A lysine on one strand of the target, a YopX protein domain-containing protein, is the landmark of this site: the starting antibody Fv surrounds it with aspartates and a tryptophan. All structures and binding outcomes here are computed rather than measured.

The target sequence is: MKGDYVKLSEILIGYEKGMYKDGDVFLYQNDTSMQAMLQFGDLVWRDDQVAVSCKNISRDIWAYKERLKNPARYSS

The starting design is: VH: QVQLVQSGAEVKKPGASVKVSCKASGYTFTYYGIHWVRQAPGQGLEWMGRILPGNDDTKYAPRLQDRVTMTRDTSTSTVYMELSSLRSEDTAVYYCARDGDFTLDYWGQGTTVTVSS VL: DVVMTQSPLSLPVTLGQPASISCKSSQSVQDSFGDNYLNWFQQRPGQSPRRLIYWVSDRASGVPDRFSGSGSGTDFTLKISRVEAEDVGVYYCMQNHQPPHTFGQGTRLEIK

The two are predicted to dock like this:
């Protein structure tokens, strides 16, 4: 599972269909400083775990980065 | 199975423009980025920019941003790179390359552009 | 721009011997989560570049395990444990942490 550039809507649908799982990380608009992760069916910003806004669900592109082996449910 | 096939070689005069095409096949076109990288004779690789075919988002190298335009046609799964105001130092092989996970995993065969008077 | 500096620029190697190529970046290619955006490409004579290694150390499909990558931050190394004739070509590192994405100058590997 690599190299997919997808819209937010496709991430959410893919999660529902089992294509993506908790711990999958995506970069917003190719920006390595803007990373979000799937956590219990929500896409949340990796640095503060705030939910990603659905404002641009069908427009902006997210790049699949990786699947974390130990998802960050708790900040250290 | 993944293929990027580029248009043929071009000979141009200084001040002209060139438009190189890159036709993608074997994968979902809108799910991967396309980057352009050029290589002058005997020289290394220079990143020119990239397009995200899913929403037409582009990012160009600052050195070239005034002269380069990247576009795509989703109906033909084709990306185009246009470079204007050509100079002799633009003589190079131009490559398109697919981007998945920020890595350039498949490369086109290259298009030689020669700029000479 | 992040400048990528490779050394050596020319690397003559005896068949079957190891080879090592250094790549140093002028700024960190590491993001705030500790991941390094560093890739290696191989260009054989007369061919397009080909992906060799990404994420510092992950080998691309079809790349033999005699190729390995290591490093973090600003200092990276590509190693070939035993050079074979098919390894002749130019090797480039590339960072894709910050645009513009930038390549090293290339290291030409030759059999001596």

HC and LC mark the antibody's heavy and light chains, each numbered sequentially. The starting design is the first running best.

Q: True or false: D to V at HC position 99 strengthens predicted binding.

A: False; predicted binding gets much weaker. HC D99, in CDR-H3, rests against target Y5 and hydrogen-bonds to it. Valine's side chain cannot make that bond, which may be why the variant has no reliable placement on the target.

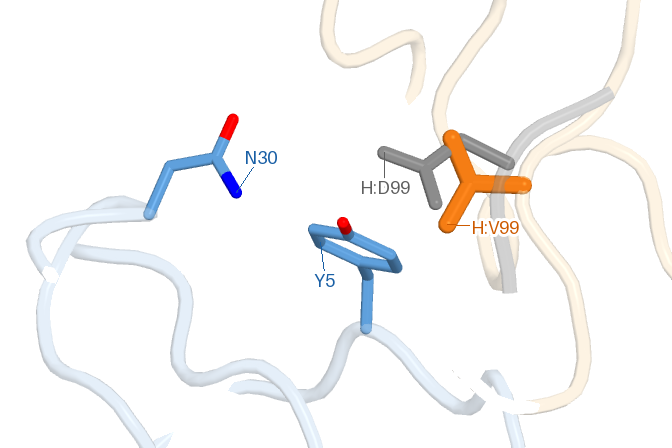
D to V at HC position 99, overlaid on the earlier pose, with the old side chain gray, the new one orange and target Y5 and N30 blue. In every panel, a dashed line is a polar contact in that particular model; the text goes by what most predictions agree on, which may be fewer bonds.

Q: Is modelled binding better after W to Q at LC position 55, or not?

A: Not. It's predicted to be worse. LC W55, in CDR-L2, lies against target K65, the landmark lysine. Glutamine probably offers that long side chain less surface than an indole ring does, though the variant's pose is uncertain.

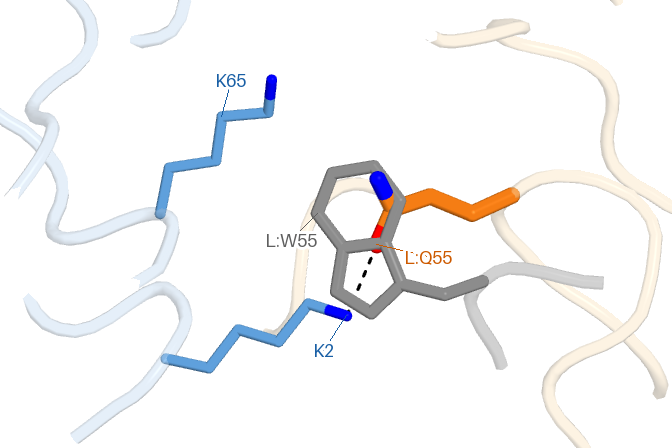
W to Q at LC position 55, with target K2 and K65.

Q: True or false: compared with the running best, Y to E at LC position 37 changes predicted binding very little.

A: False; predicted binding deteriorates sharply. LC Y37, in CDR-L1, leans on target T32 and hydrogen-bonds to target Q35. No dependable pose emerges with glutamate, which removes the ring and adds charge to an already acidic loop.

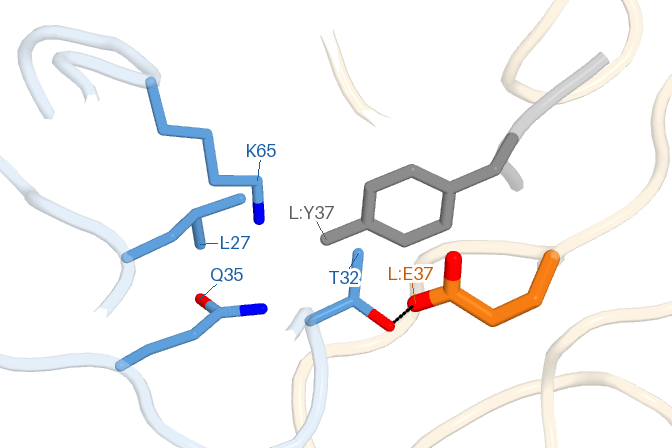
Y to E at LC position 37, with target L27, T32, Q35 and K65.

Q: Could you tell me whether Y to T at LC position 37 tends to improve or spoil predicted binding?

A: It tends to spoil it, badly, and the predicted pose is again unresolved. Threonine is neutral and has a hydroxyl, so charge alone cannot explain both losses. Tyrosine's ring and reach are the likelier requirements.

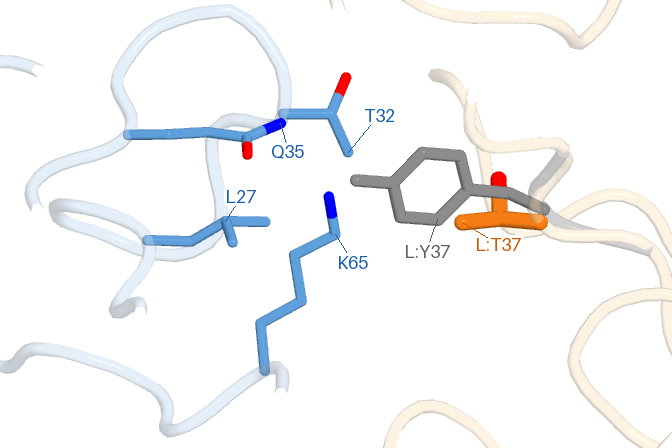
Y to T at LC position 37, overlaid on the earlier pose, with target L27, T32, Q35 and K65.

Q: Does the variant with L to F at HC position 52 and F to Y at LC position 33 gain or lose predicted affinity?

A: It gains predicted affinity and becomes the running best. In CDR-H2, HC L52 touches target Y5 and I61, whereas the phenylalanine meets target Q29. In CDR-L1, LC Y33 keeps a ring against target Q35 and R46, and trades packing on target D47 for a hydrogen bond to its backbone.

Elsewhere, HC Y31 loses its backbone bond to target Y5 but settles against target Y5, K7 and E10. This trial alone cannot divide the credit between the substitutions.

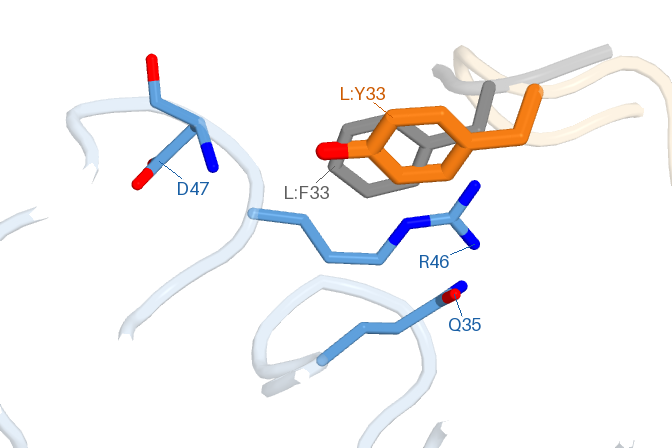
F to Y at LC position 33, with target Q35, R46 and D47.

Q: True or false: P to Y at LC position 99 strengthens computed binding.

A: True, computed binding improves, and the substitution is carried forward. The CDR-L3 proline has no consistent contact with the target, and the tyrosine only grazes target Q29 and D31. Such light contact does not really explain the gain.

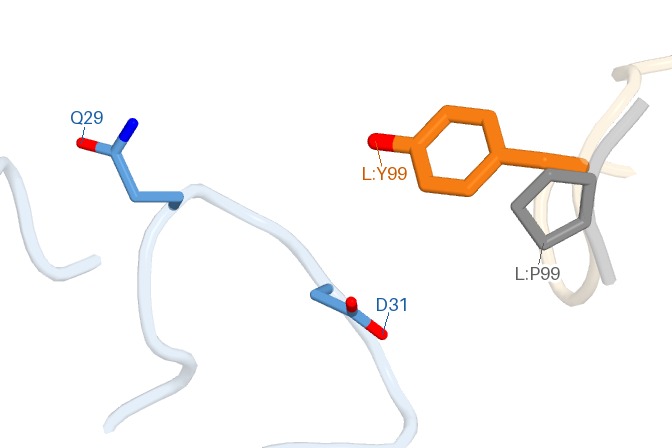
P to Y at LC position 99, with target Q29 and D31.

Q: Is predicted binding better after Y to R at LC position 33 and D to P at LC position 35, or not?

A: Not. It's predicted to be far worse, with no trustworthy pose. The substitutions remove the ring against target Q35 and R46 and the salt bridge from LC D35 to target K65. Arginine may also repel target R46, and proline may distort the loop, but these effects cannot be separated.

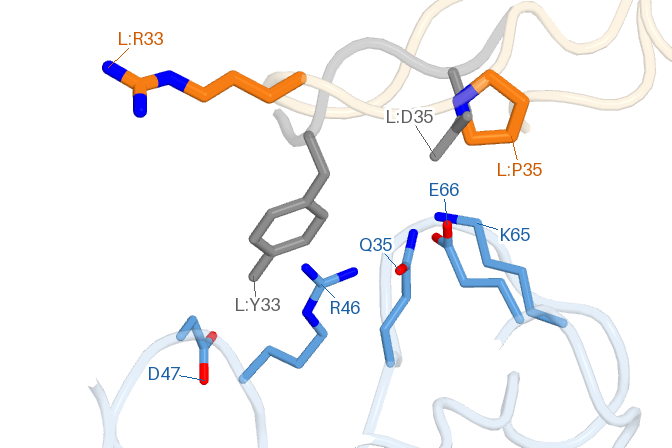
Y to R at LC position 33 and D to P at LC position 35, overlaid on the earlier pose, with target Q35, R46, D47, K65 and E66.

Q: True or false: compared with the running best, Y to N at LC position 33 changes modelled binding very little.

A: False; modelled binding deteriorates greatly, and the placement is uncertain. LC D35 is intact this time, so changing position 33 is enough for a large loss. Small, polar asparagine probably cannot cover target Q35 and R46 as a ring does.

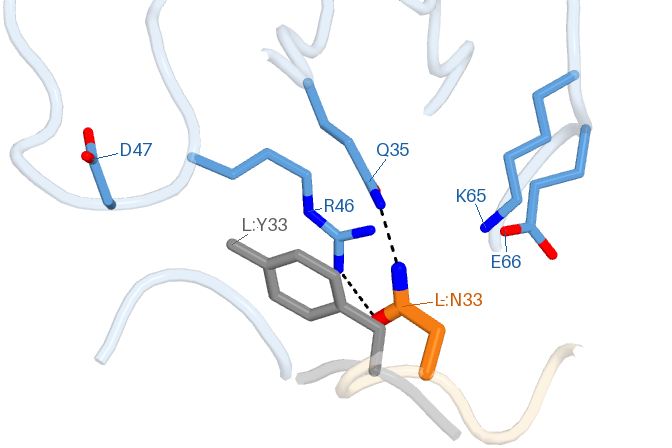
Y to N at LC position 33, with target Q35, R46 and D47.

Q: Does Y to F at LC position 33 tend to improve or spoil predicted binding?

A: It tends to spoil predicted binding, though less than asparagine does. Both rings sit against target Q35 and R46, so the contacts leave the difference unexplained. The hydroxyl appears useful, but its earlier bond to the target D47 backbone is not a steady feature of the running best.

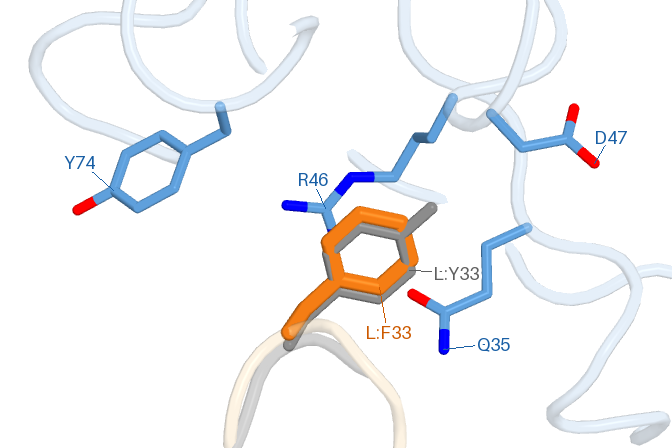
Y to F at LC position 33, with target Q35, R46, D47 and Y74.

Q: Explain whether the variant with Y to N at HC position 32 and Y to V at LC position 37 gains or loses computed affinity.

A: It loses computed affinity. HC Y32, in CDR-H1, presses on target Y5, which the asparagine hardly reaches. LC V37 still meets target T32 but gives up the hydrogen bond to target Q35. Either shortened side chain could be responsible.

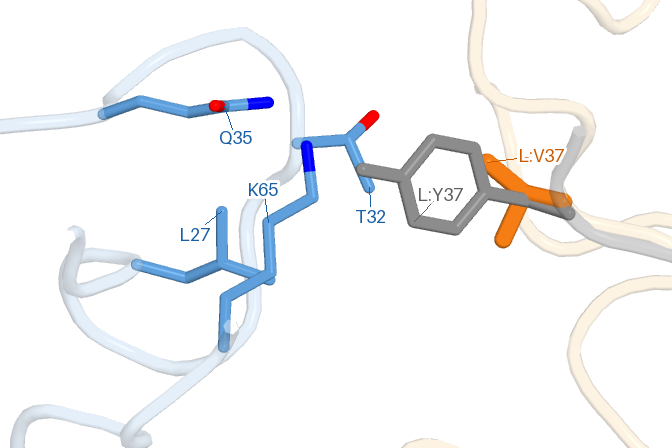
Y to V at LC position 37, with target L27, T32, Q35 and K65.

Q: True or false: D to Q at HC position 101, together with H to T at LC position 97, strengthens predicted binding.

A: False; predicted binding gets weaker. LC H97 hydrogen-bonds to target T32 through both backbone and side chain, while threonine only brushes it. HC D101 skims target K2, G3 and Y5, and glutamine retains just a faint touch on Y5. The lost bonds are a plausible cause, but so is removing a negative charge near target K2.

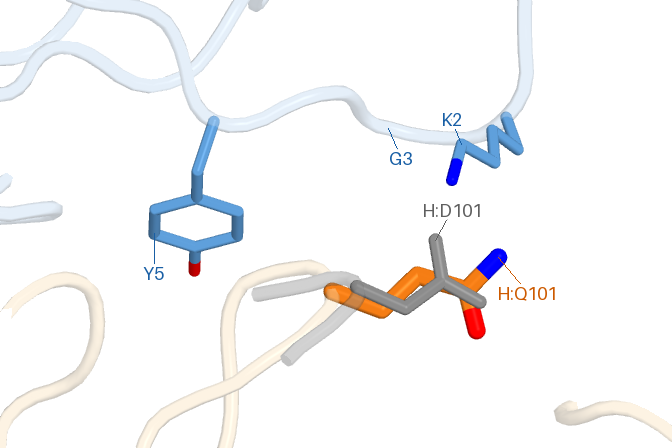
D to Q at HC position 101, with target K2, G3 and Y5.

Q: Is computed binding better after F to Q at HC position 102 and Y to W at LC position 37, or not?

A: Not. It's computed to be much worse, and the antibody shifts on the target. In the running best, HC F102 of CDR-H3 nestles among target K2, G3, L27, Y64 and K65, with backbone bonds to target Y5 and N30. Glutamine engages only target K65.

The bulkier LC W37 contacts target L27, T32 and K65 but lacks the bond to target Q35. Lost nonpolar packing and added bulk could both drive the shift.

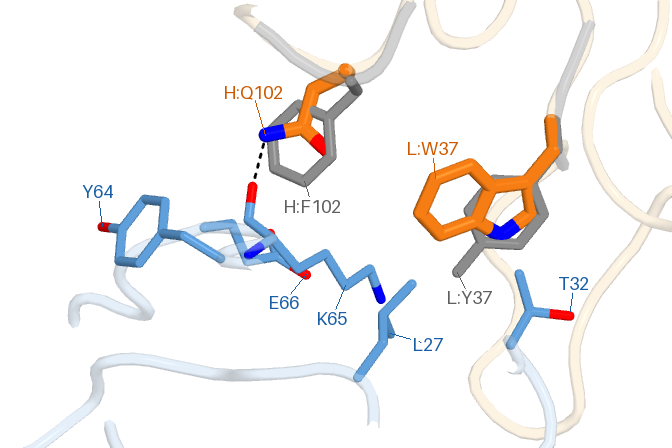
F to Q at HC position 102 and Y to W at LC position 37, with the old binder overlaid on the new pose beside target L27, T32, Y64, K65 and E66.

Q: True or false: R to F at HC position 50, with Y to S at LC position 99, changes predicted binding very little.

A: False; predicted binding deteriorates severely, leaving no credible pose. HC R50 and LC Y99 both make only glancing contact around target Q29, so direct contacts do not account for the drop. They might instead support the antibody's own loops.

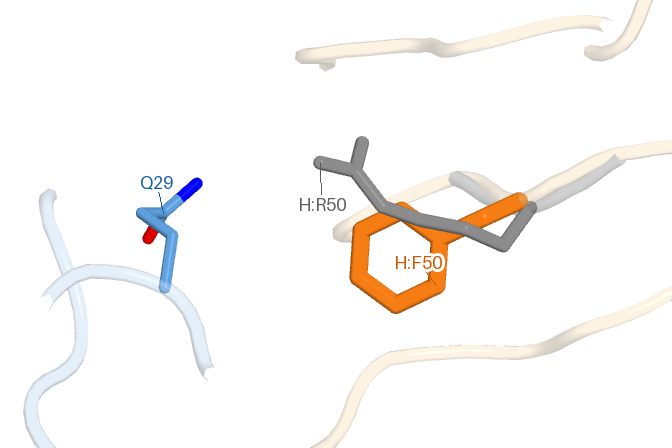
R to F at HC position 50, overlaid on the earlier pose, with target Q29.

Q: Could you tell me whether G to I at HC position 54 tends to improve or spoil modelled binding?

A: It tends to improve modelled binding, and it joins the running best. The CDR-H2 glycine scarcely reaches target R59, whereas isoleucine fits against target K7, R59, D60 and I61. It likely fills vacant space, since even charged residues offer nonpolar stems to pack against. Nearby, HC N55 gains a hydrogen bond to the target R59 backbone, and HC D57 gains one to target Q29.

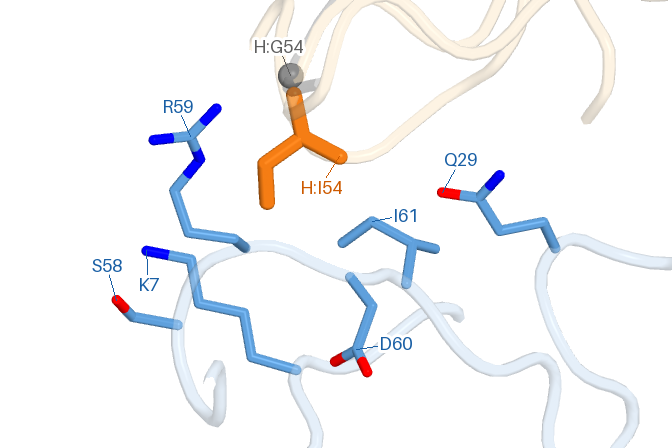
G to I at HC position 54, with target K7, Q29, S58, R59, D60 and I61.

Q: Explain whether the variant with Y to F at HC position 31 and F to M at HC position 102 gains or loses predicted affinity.

A: It loses predicted affinity. Without the hydroxyl, HC F31 drops the hydrogen bond to target E10, and it also leaves target V6. HC M102 keeps the backbone bonds but packs only against target G3, letting go of target K2, L27, A63, Y64 and K65. Both substitutions look conservative, yet either may contribute.

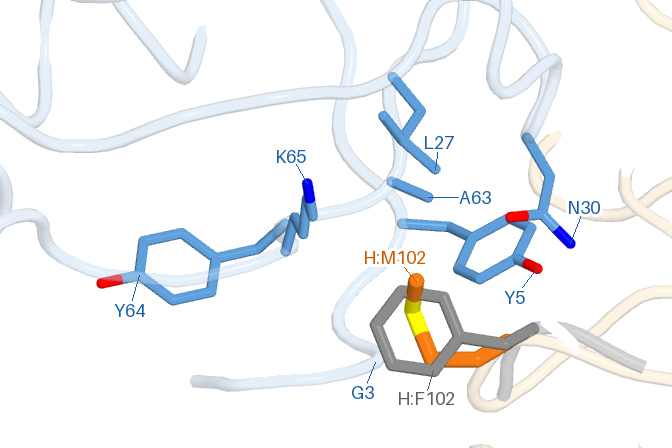
F to M at HC position 102, with target G3, Y5, L27, N30, A63, Y64 and K65.

Q: True or false: N to D at HC position 55 strengthens computed binding.

A: False; computed binding gets weaker. Both residues hydrogen-bond to target Q29, but aspartate loses the bond to the target R59 backbone, probably because a carboxylate cannot donate a hydrogen as an amide can. The bond between HC D57 and target Q29 disappears too.

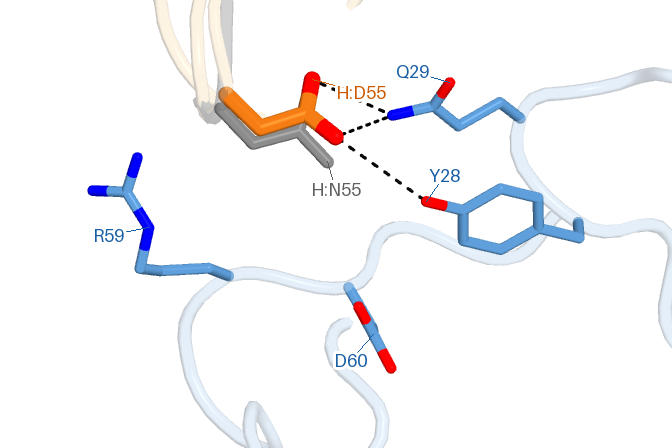
N to D at HC position 55, with target Y28, Q29, R59 and D60.

The overall best design combines L to F at HC position 52, G to I at HC position 54, F to Y at LC position 33 and P to Y at LC position 99. It is predicted to bind far better than the start, with a confidently modelled interface.

Its sequence is: VH: QVQLVQSGAEVKKPGASVKVSCKASGYTFTYYGIHWVRQAPGQGLEWMGRIFPINDDTKYAPRLQDRVTMTRDTSTSTVYMELSSLRSEDTAVYYCARDGDFTLDYWGQGTTVTVSS VL: DVVMTQSPLSLPVTLGQPASISCKSSQSVQDSYGDNYLNWFQQRPGQSPRRLIYWVSDRASGVPDRFSGSGSGTDFTLKISRVEAEDVGVYYCMQNHQYPHTFGQGTRLEIK

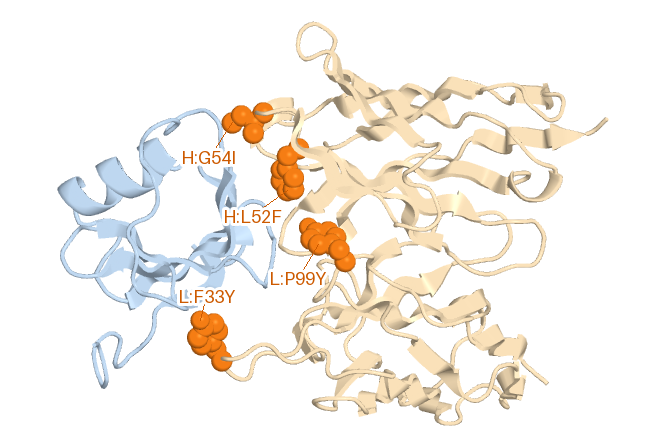
The whole final complex, with the target pale blue, the binder pale orange and side chains that differ from the start as orange spheres.

What does this target want from a binder? On the heavy chain, the predictions favor phenylalanine at 102 against the patch around target L27, aspartate at 99 bonding to target Y5, a branched nonpolar side chain at 54 beside target I61, and an amide at 55 for the target R59 backbone. Tyrosines at HC 31 and 32 and phenylalanine at HC 52 also feature, although they, like HC F102, are tested only in paired substitutions.

On the light chain, the predictions favor tyrosine at 33 against target Q35 and R46, tyrosine at 37 reaching target T32 and Q35, and tyrosine at 99 despite its faint contact. The best model also keeps LC H97 bonded to target T32, and holds target K65 with LC W55 and salt bridges from LC D31 and D35.

The predictions argue against shrinking interface rings, removing hydrogen-bonding groups even in conservative substitutions, and assuming that residues with little target contact are free to change.